Mutating a minibinder against a Paenibacillus carrier domain-containing protein

The target is a carrier domain-containing protein from Paenibacillus, possibly just one domain of it.

Target sequence: MTNTSIDSIYNQVVHVIGKIVKKSPENIVDDHQLIEDLGLDSLLFLDLLAELEAKFGFELSIDDFDPEYFHSVHSTVAFVKDRVQA

Starting binder sequence: HSPEEARKAYKKSLELFAKELIDLSEILLEALEAMEQTEEIKEYIKEAKKLVEEAKKILEEMEATDEVDYEKIMGPLWRALGYILKAIKEAQ

Computed backbone of the complex, before any changes:
């Protein structure tokens, strides 16, 4: 699919999250909280981390394990953007 | 379903998430301790154990009250997981 001038990383992260929590991307919004709104559990969290590493080609370090990064869709997208740019 | 029921369901979800992650962390740490360890791996295990124990105290407090605090419980747990995964990677 063509990459628009709109935030393609956002769309890709939402697709990954949707795959993991079994929700259509259309039903996932920026301020959804991963646990409270999307039903993320601990095993799904490990799957999410692995999928993000594979999809975007980065490796998580100890400092990346901060609850601020993986609290919401918004914070997850921001984290991925920061890692892809670096 | 009432707002109070929704809040209780959220709190229970978070407690279960935390409990499962604590259990997983302890299993992984036990496996790491059974292996021959470098000084670096020993330090990661030490840090992770400290954080898991902190999380267990926080979970106990949460279970004893009506309060829920995502960052308070998940801060230590995620950092513990970071140390555990790093130790596993270094052991390979």
């Amino acid at each position: 699919m063509t990459n628009t001038s709109i935030d393609s990383i956002y769309n890709q992260v939402v697709h990954v999250i949707g795959k993991i929590v079994k929700k259509s991307p259309e039903n996932i919004v920026d301020d959804h909280q991963l646990i409270e709104d999307l039903g993320l559990d601990s095993l799904l969290f490990l799957d999410l981390l692995a999928e993000l590493e594979a999809k975007f080609g980065f490796e998580l370090s100890i400092d990346d394990f901060d609850p601020e990064y993986f609290h919401s869709v918004h914070s997850t997208v921001a984290f991925v953007k920061d890692r892809v740019q670096a | 379903h009432s707002p109070e029921e929704a809040r209780k369901a959220y709190k229970k979800s978070l407690e279960l998430f935390a409990k499962e992650l604590i259990d997983l962390s302890e299993i992984l740490l036990e496996a790491l301790e059974a292996m021959e360890q470098t000084e670096e791996i020993k330090e990661y295990i030490k840090e992770a154990k400290k954080l898991v124990e902190e999380a267990k105290k926080i979970l106990e407090e949460m279970e004893a009250t009506d309060e829920v605090d995502y960052e308070k419980i998940m801060g230590p747990l995620w950092r513990a997981l970071g140390y555990i995964l790093k130790a596993i990677k270094e052991a390979q």

All structures and outcomes here are computed rather than measured, with a model's score for the interface standing as the prediction of binding.

The first mutant, made with the starting binder as the template, is Y70F/R79N/Y83P/K86P, all in helix 3. Binder Y70 rests on target P67 and H71, R79 grazes target F65, and Y83 and K86 lie against target I62. The mutant is far inferior by the score, and the model cannot place it with confidence. Two prolines probably disrupt the helix, which leaves the milder mutations unjudged.

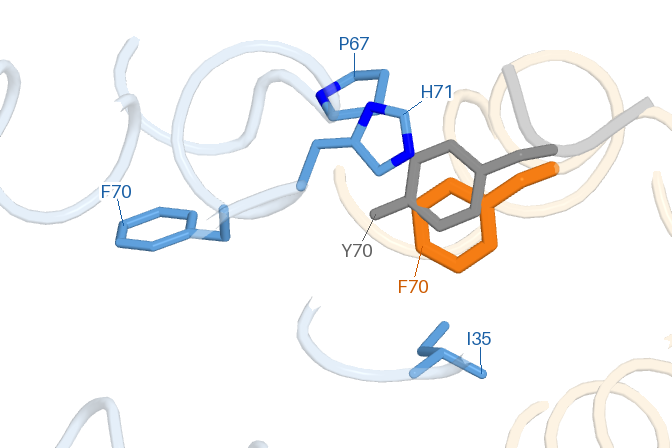
Y70F near target I35, P67, F70 and H71, with the mutant laid onto the earlier pose, the old side chain gray, the new one orange and target residues blue. Throughout, dashed lines are the polar contacts of just the one model drawn; the text goes by what most predictions agree on, which may be fewer bonds.

Y10K/F17P/L24F/K89S falls mostly on helix 1. In the template, Y10 contacts target E36, F17 sits among target I35, L40, D41, S42 and F45, L24 brushes target L46, and K89 forms a salt bridge with target E59. By the score, the result is far inferior. No reliable pose emerges. F17P is the chief suspect, since it removes a widely engaged ring and a helical hydrogen bond at once.

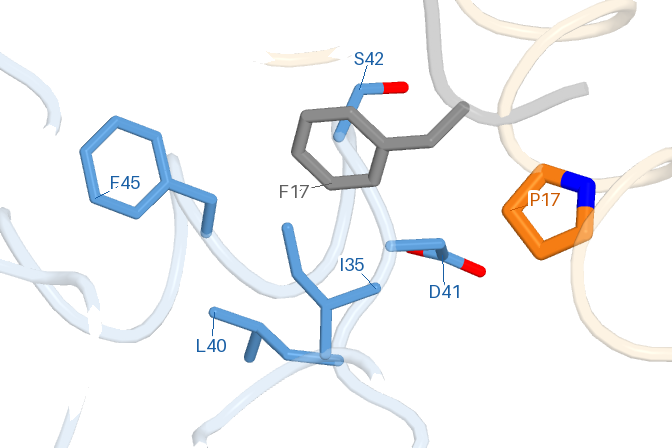
F17P with target I35, L40, D41, S42 and F45.

Next comes E20R/L24Y/L81R/K89E. Binder E20 lightly touches target D41 and S42, and L24 does the same at L46, while L81 nestles against target F45, L46 and F65 and K89 pairs with E59. This mutant is far inferior to the template and has no dependable pose. Arginine would bring a charge into a hydrophobic patch and E89 would face another acid, so either could be responsible.

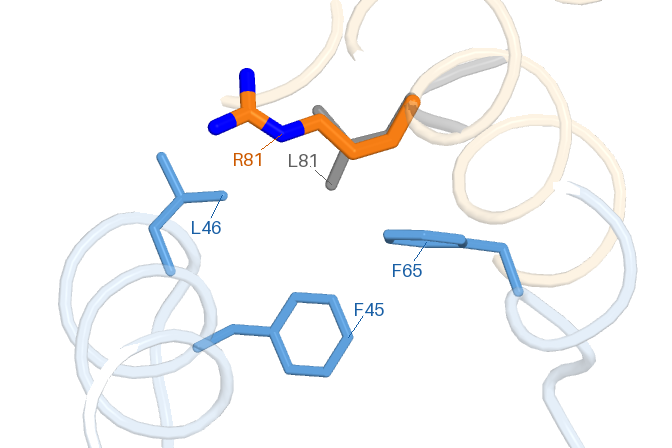
L81R near target F45, L46 and F65, with the mutant laid onto the earlier pose.

W78F changes one binder residue in helix 3, a tryptophan that contacts target F45, F65, D66, P67 and F70. The mutant is far superior by the score and becomes the template. Phenylalanine keeps all of those partners except F70. Elsewhere, binder M74 gains a contact with target P67 and binder Y44 loses one with I62. The contacts alone do not explain so large a gain, but the smaller ring may let helix 3 settle more comfortably on the target.

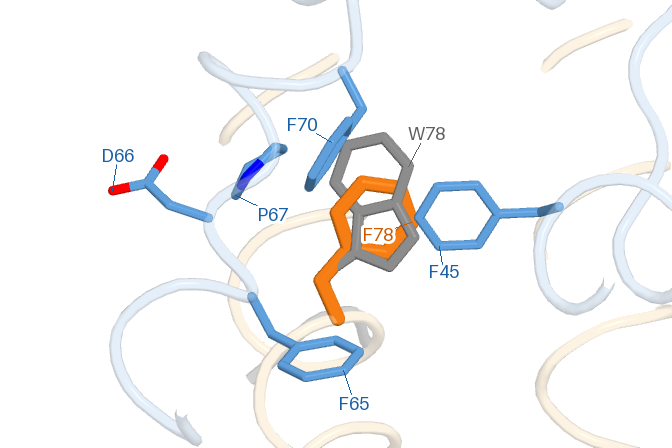
W78F with target F45, F65, D66, P67 and F70.

In L21T/E71Y/F78L/L81M, the binder residues replaced are L21, which lies on target S42, E71, which presses against the like-charged target E68, and F78 and L81, which share target F45 and F65. The score is essentially level, so the template stays. T21 keeps S42, Y71 touches P67 and E68, and L78 retains the phenylalanine's partners. M81 gives up F65, while binder F17 loses F45 and L24 loses L46. Similar hydrophobic residues seem tolerable at 78 and 81, though gains and losses may be cancelling.

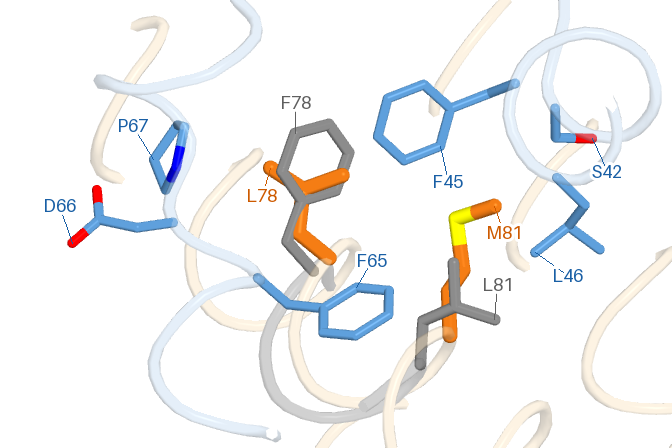
F78L and L81M with target S42, F45, L46, F65, D66 and P67.

H1S/E20Q/E71S/R79K alters polar positions. Binder H1 has no lasting contact, E20 and E71 sit near target D41 and E68 respectively, and R79 now touches target I62 and forms a salt bridge with D63. The mutant proves superior by the score, and all four mutations pass into the template. Q20 and K79 touch the target only lightly, and neither serine holds a steady contact. Binder F17 and L21 gain hydrogen bonds to target S42 involving the backbone, and F78 reaches target F70. Relief of two acid-to-acid repulsions is a plausible cause, but no mutation is isolated.

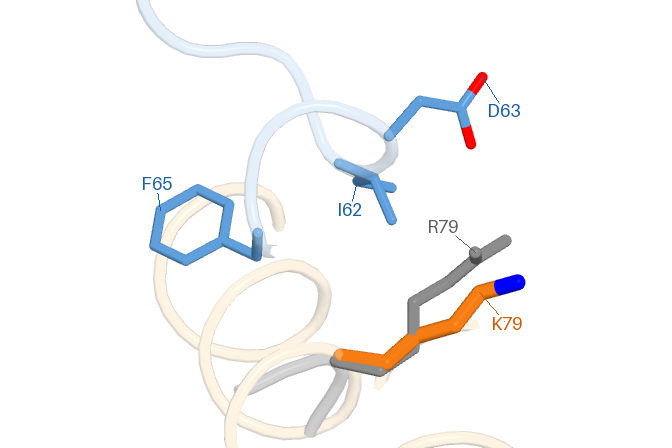
R79K with target I62, D63 and F65.

Y44V/Y70V/M74L follows. Binder Y44 skims target I62, Y70 lies on target P67 and H71 and hydrogen bonds to the P67 backbone, and M74 also rests on P67. The score rates this mutant far inferior. L74 still meets P67, but neither valine makes steady contact, and binder F78 loses target F70. Position 70 has the most to lose, and valine is probably too short to replace its ring.

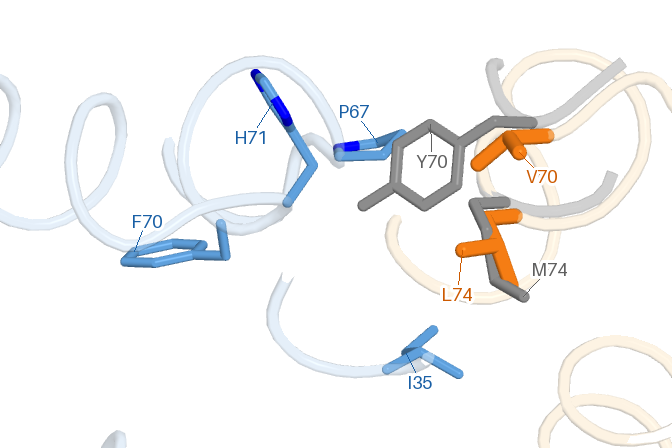
Y70V and M74L with target I35, P67, F70 and H71.

With Q20I/L21P/Y44F, the changes affect binder Q20, at the fringe of target D41 and S42, L21, which both contacts S42 and has a backbone hydrogen bond to it, and Y44, at the edge of target I62. It comes out far inferior by the score, without a trustworthy pose. Proline has no backbone NH and likely distorts helix 1 just where it meets S42.

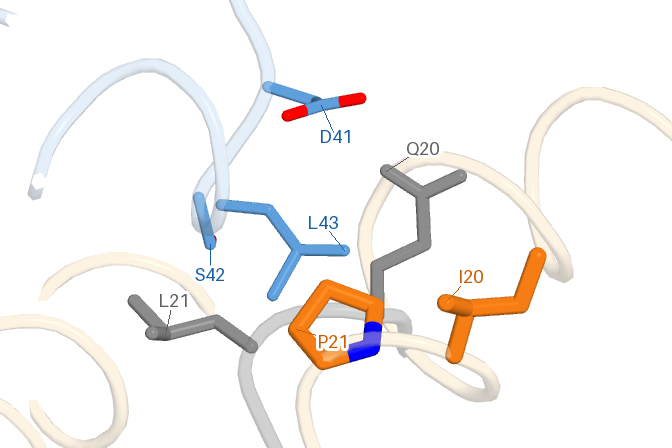
L21P and Q20I with target D41, S42 and L43.

A6G/F17Y/F78W/G82S touches both of the binder's interface phenylalanines, F17 beside target I35 and S42 and F78 between target F45 and P67. Binder A6 makes slight contact with target E36, as G82 does with I62 and F65. The mutant is far inferior, and its placement is uncertain. Tryptophan at 78 is already predicted to be poorer than phenylalanine, and the added hydroxyls at 17 and 82 may crowd the interface further.

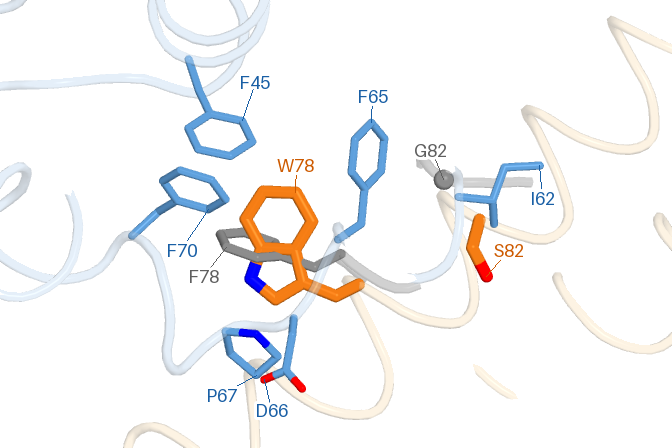
F78W and G82S with target F45, I62, F65, D66, P67 and F70.

F17D/Y70R/K79L/K86I replaces binder F17, with its broad contact around target S42, Y70 on target P67 and H71, and two lysines near target I62. By the score it is far inferior. The pose shifts: D17 keeps only a hydrogen bond to S42, R70 moves to target I35, L79 remains peripheral, and I86 meets target S61, I62 and F65. Binder Y10 and L24 lose contacts, and L21 loses its hydrogen bond. Exchanging two aromatic anchors for charges probably costs more than the new contacts can repay.

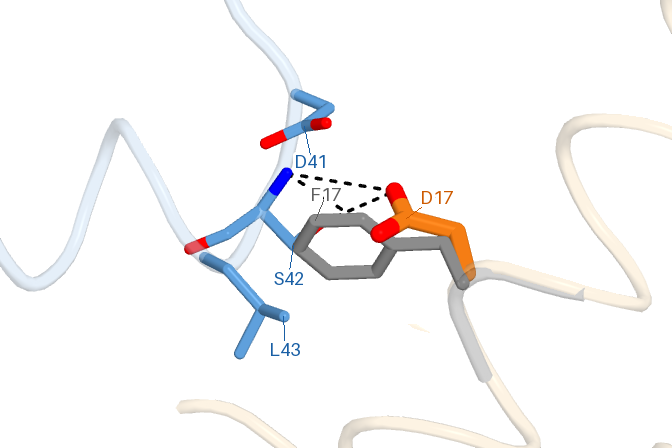
F17D near target D41, S42 and L43, with the old binder laid onto the new pose.

Helix 3 carries all of G75K/F78W/L81K/K89R. Binder G75 just reaches target P67, F78 and L81 cover target F45 and F65, and K89 pairs with E59. The score finds the mutant far inferior, and the model settles on no convincing pose. Besides restoring the less favored tryptophan, it puts lysines at a hydrophobic site and in a glycine's place, both likely burdens.

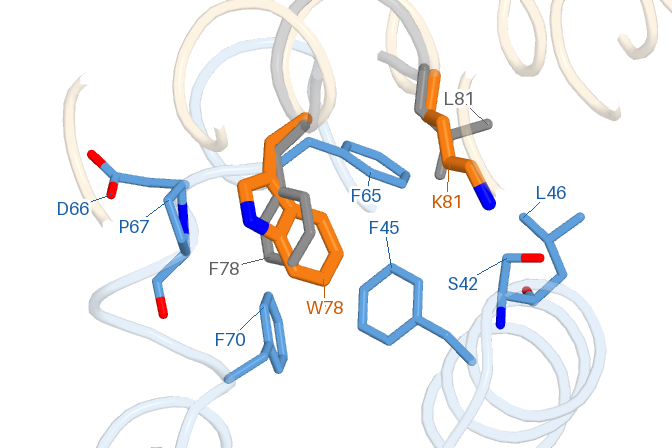
F78W and L81K with target S42, F45, L46, F65, D66, P67 and F70.

Y70K/G75R/F78I changes three binder residues around target P67, which Y70 and F78 lean on and G75 only grazes. This combination is also far inferior by the score, with no reliable pose. Losing both rings while adding a long arginine may leave helix 3 unable to sit over P67, though the blame cannot be divided.

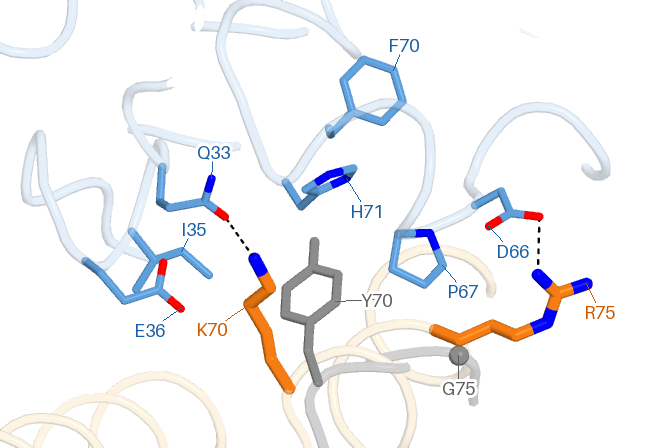
Y70K and G75R with target Q33, I35, E36, D66, P67, F70 and H71.

K89R alone swaps the binder lysine that forms the salt bridge with target E59. The score hardly moves, and the template keeps its lysine. Arginine bridges to both target E53 and E59, but an extra ion pair at an exposed edge may be worth little. This mutation is therefore unlikely to explain the result of G75K/F78W/L81K/K89R.

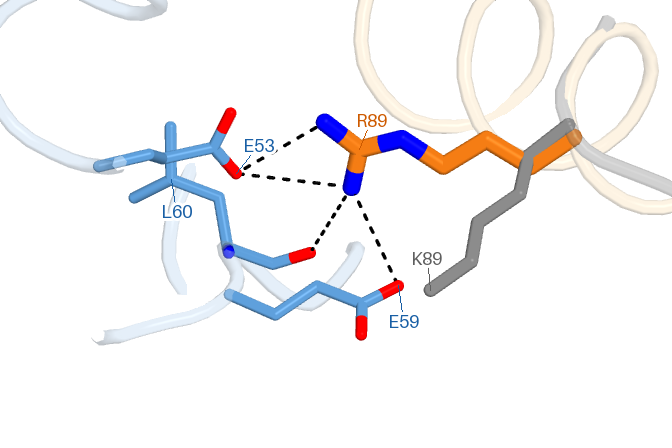
K89R with target E53, E59 and L60.

F78I alone replaces the binder ring that contacts target F45, F65, D66, P67 and F70. The mutant is inferior by the score. Isoleucine keeps all but F70, and binder K79 gains a hydrogen bond to the backbone of target I62. Since leucine is tolerated here in a combined mutant, shape may matter more than aromaticity, with the beta-branched isoleucine fitting less well. The drop is smaller than for Y70K/G75R/F78I, which suggests that Y70K or G75R adds a cost of its own.

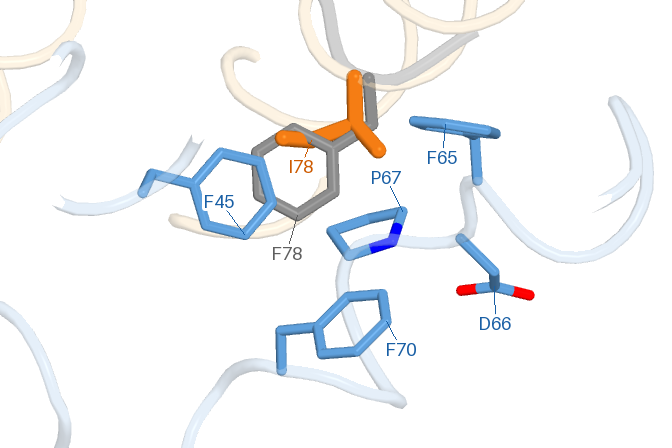
F78I with target F45, F65, D66, P67 and F70.

In R7Y/A55G/K86E, binder R7 and A55 have no steady contact with the target, and K86 lies against target I62. The score rates this mutant superior, making it the template. Y7 and G55 stay clear of the target, E86 keeps I62, and binder Y44 now rests on I62 too. These contacts do not account well for the gain, and a small adjustment of the helices is only a guess.

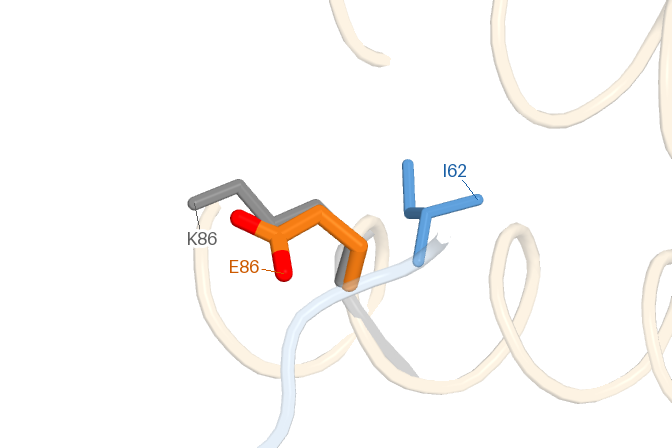
K86E with target I62.

Y10T/F17W/L21V/Y70W changes binder Y10 on target E36, F17 and L21 around target S42, and Y70 on target P67 and H71. The outcome is far inferior by the score. T10 keeps E36, W17 hydrogen bonds to the backbone of target L40 and D41, and W70 adds target I35. However, V21 only skims S42, binder L24 loses target L43 and L46, and L81 loses L46. The larger rings may prop the binder away from these leucines, or the shorter valine may loosen the fit.

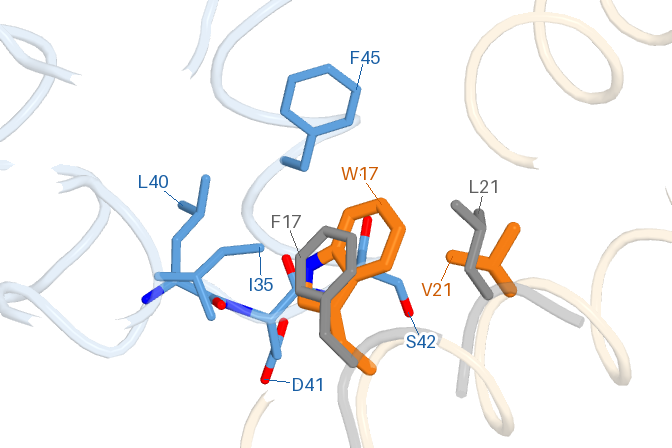
F17W and L21V with target I35, L40, D41, S42 and F45.

E60K reverses the charge of a binder residue in helix 2 that has no lasting target contact. The mutant is about equal by the score and is not carried forward. Lysine makes no steady contact either, so the charge probably lies too far from the target to matter.

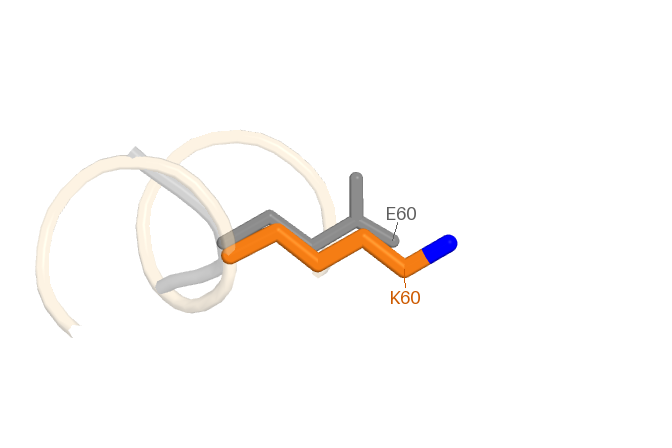
E60K, with no target residue close enough to be drawn.

The best design is the template carrying H1S/R7Y/E20Q/A55G/E71S/W78F/R79K/K86E. It is far superior to the starting binder by the score, and its interface is predicted with confidence.

Final binder sequence: SSPEEAYKAYKKSLELFAKQLIDLSEILLEALEAMEQTEEIKEYIKEAKKLVEEGKKILEEMEATDEVDYSKIMGPLFKALGYILEAIKEAQ

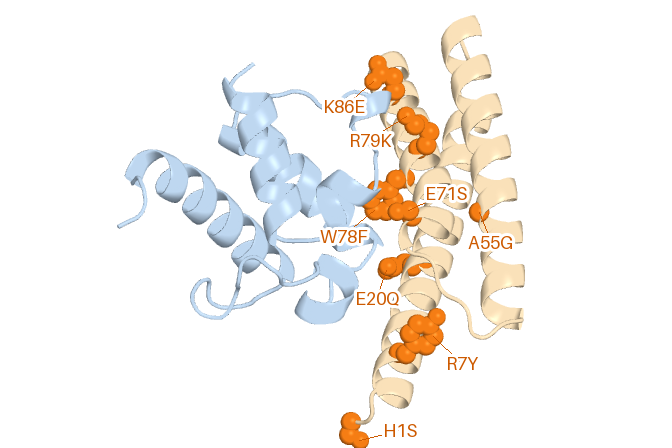
The final complex, with the target pale blue, the binder pale orange and the side chains that differ from the start as orange spheres.

The predictions favor a hydrophobic face, formed by binder helices 1 and 3, with side chains of closely matched size. The clearest evidence is at 78, where phenylalanine, lying against target F45, F65, P67 and F70, is superior to both tryptophan and isoleucine, and leucine appears tolerable. Combined mutants, which are weaker evidence, support phenylalanine at 17 against target I35, L40 and F45, tyrosine at 70 on target P67 and H71, and leucine or perhaps methionine at 81 against target F45 and L46. Binder L21 and L24 cover target S42, L43 and L46, M74 rests on P67, L85 on F65, and Y44, Y83 and E86 surround I62.

At the rim, the predictions favor neutral polar residues at binder 20 and 71, near target D41 and E68. In the final model, Q20 hydrogen bonds to the backbone of target S42, S71 hydrogen bonds to E68, and K79 pairs with D63. Lysine and arginine serve about equally at 89, opposite target E59. The mutants that fare worst tend to put proline in an interface helix, a charge at 17, 70, 75 or 81, a short side chain at 70, or a larger ring at 17 or 78. Added contacts alone are no assurance of better predicted binding.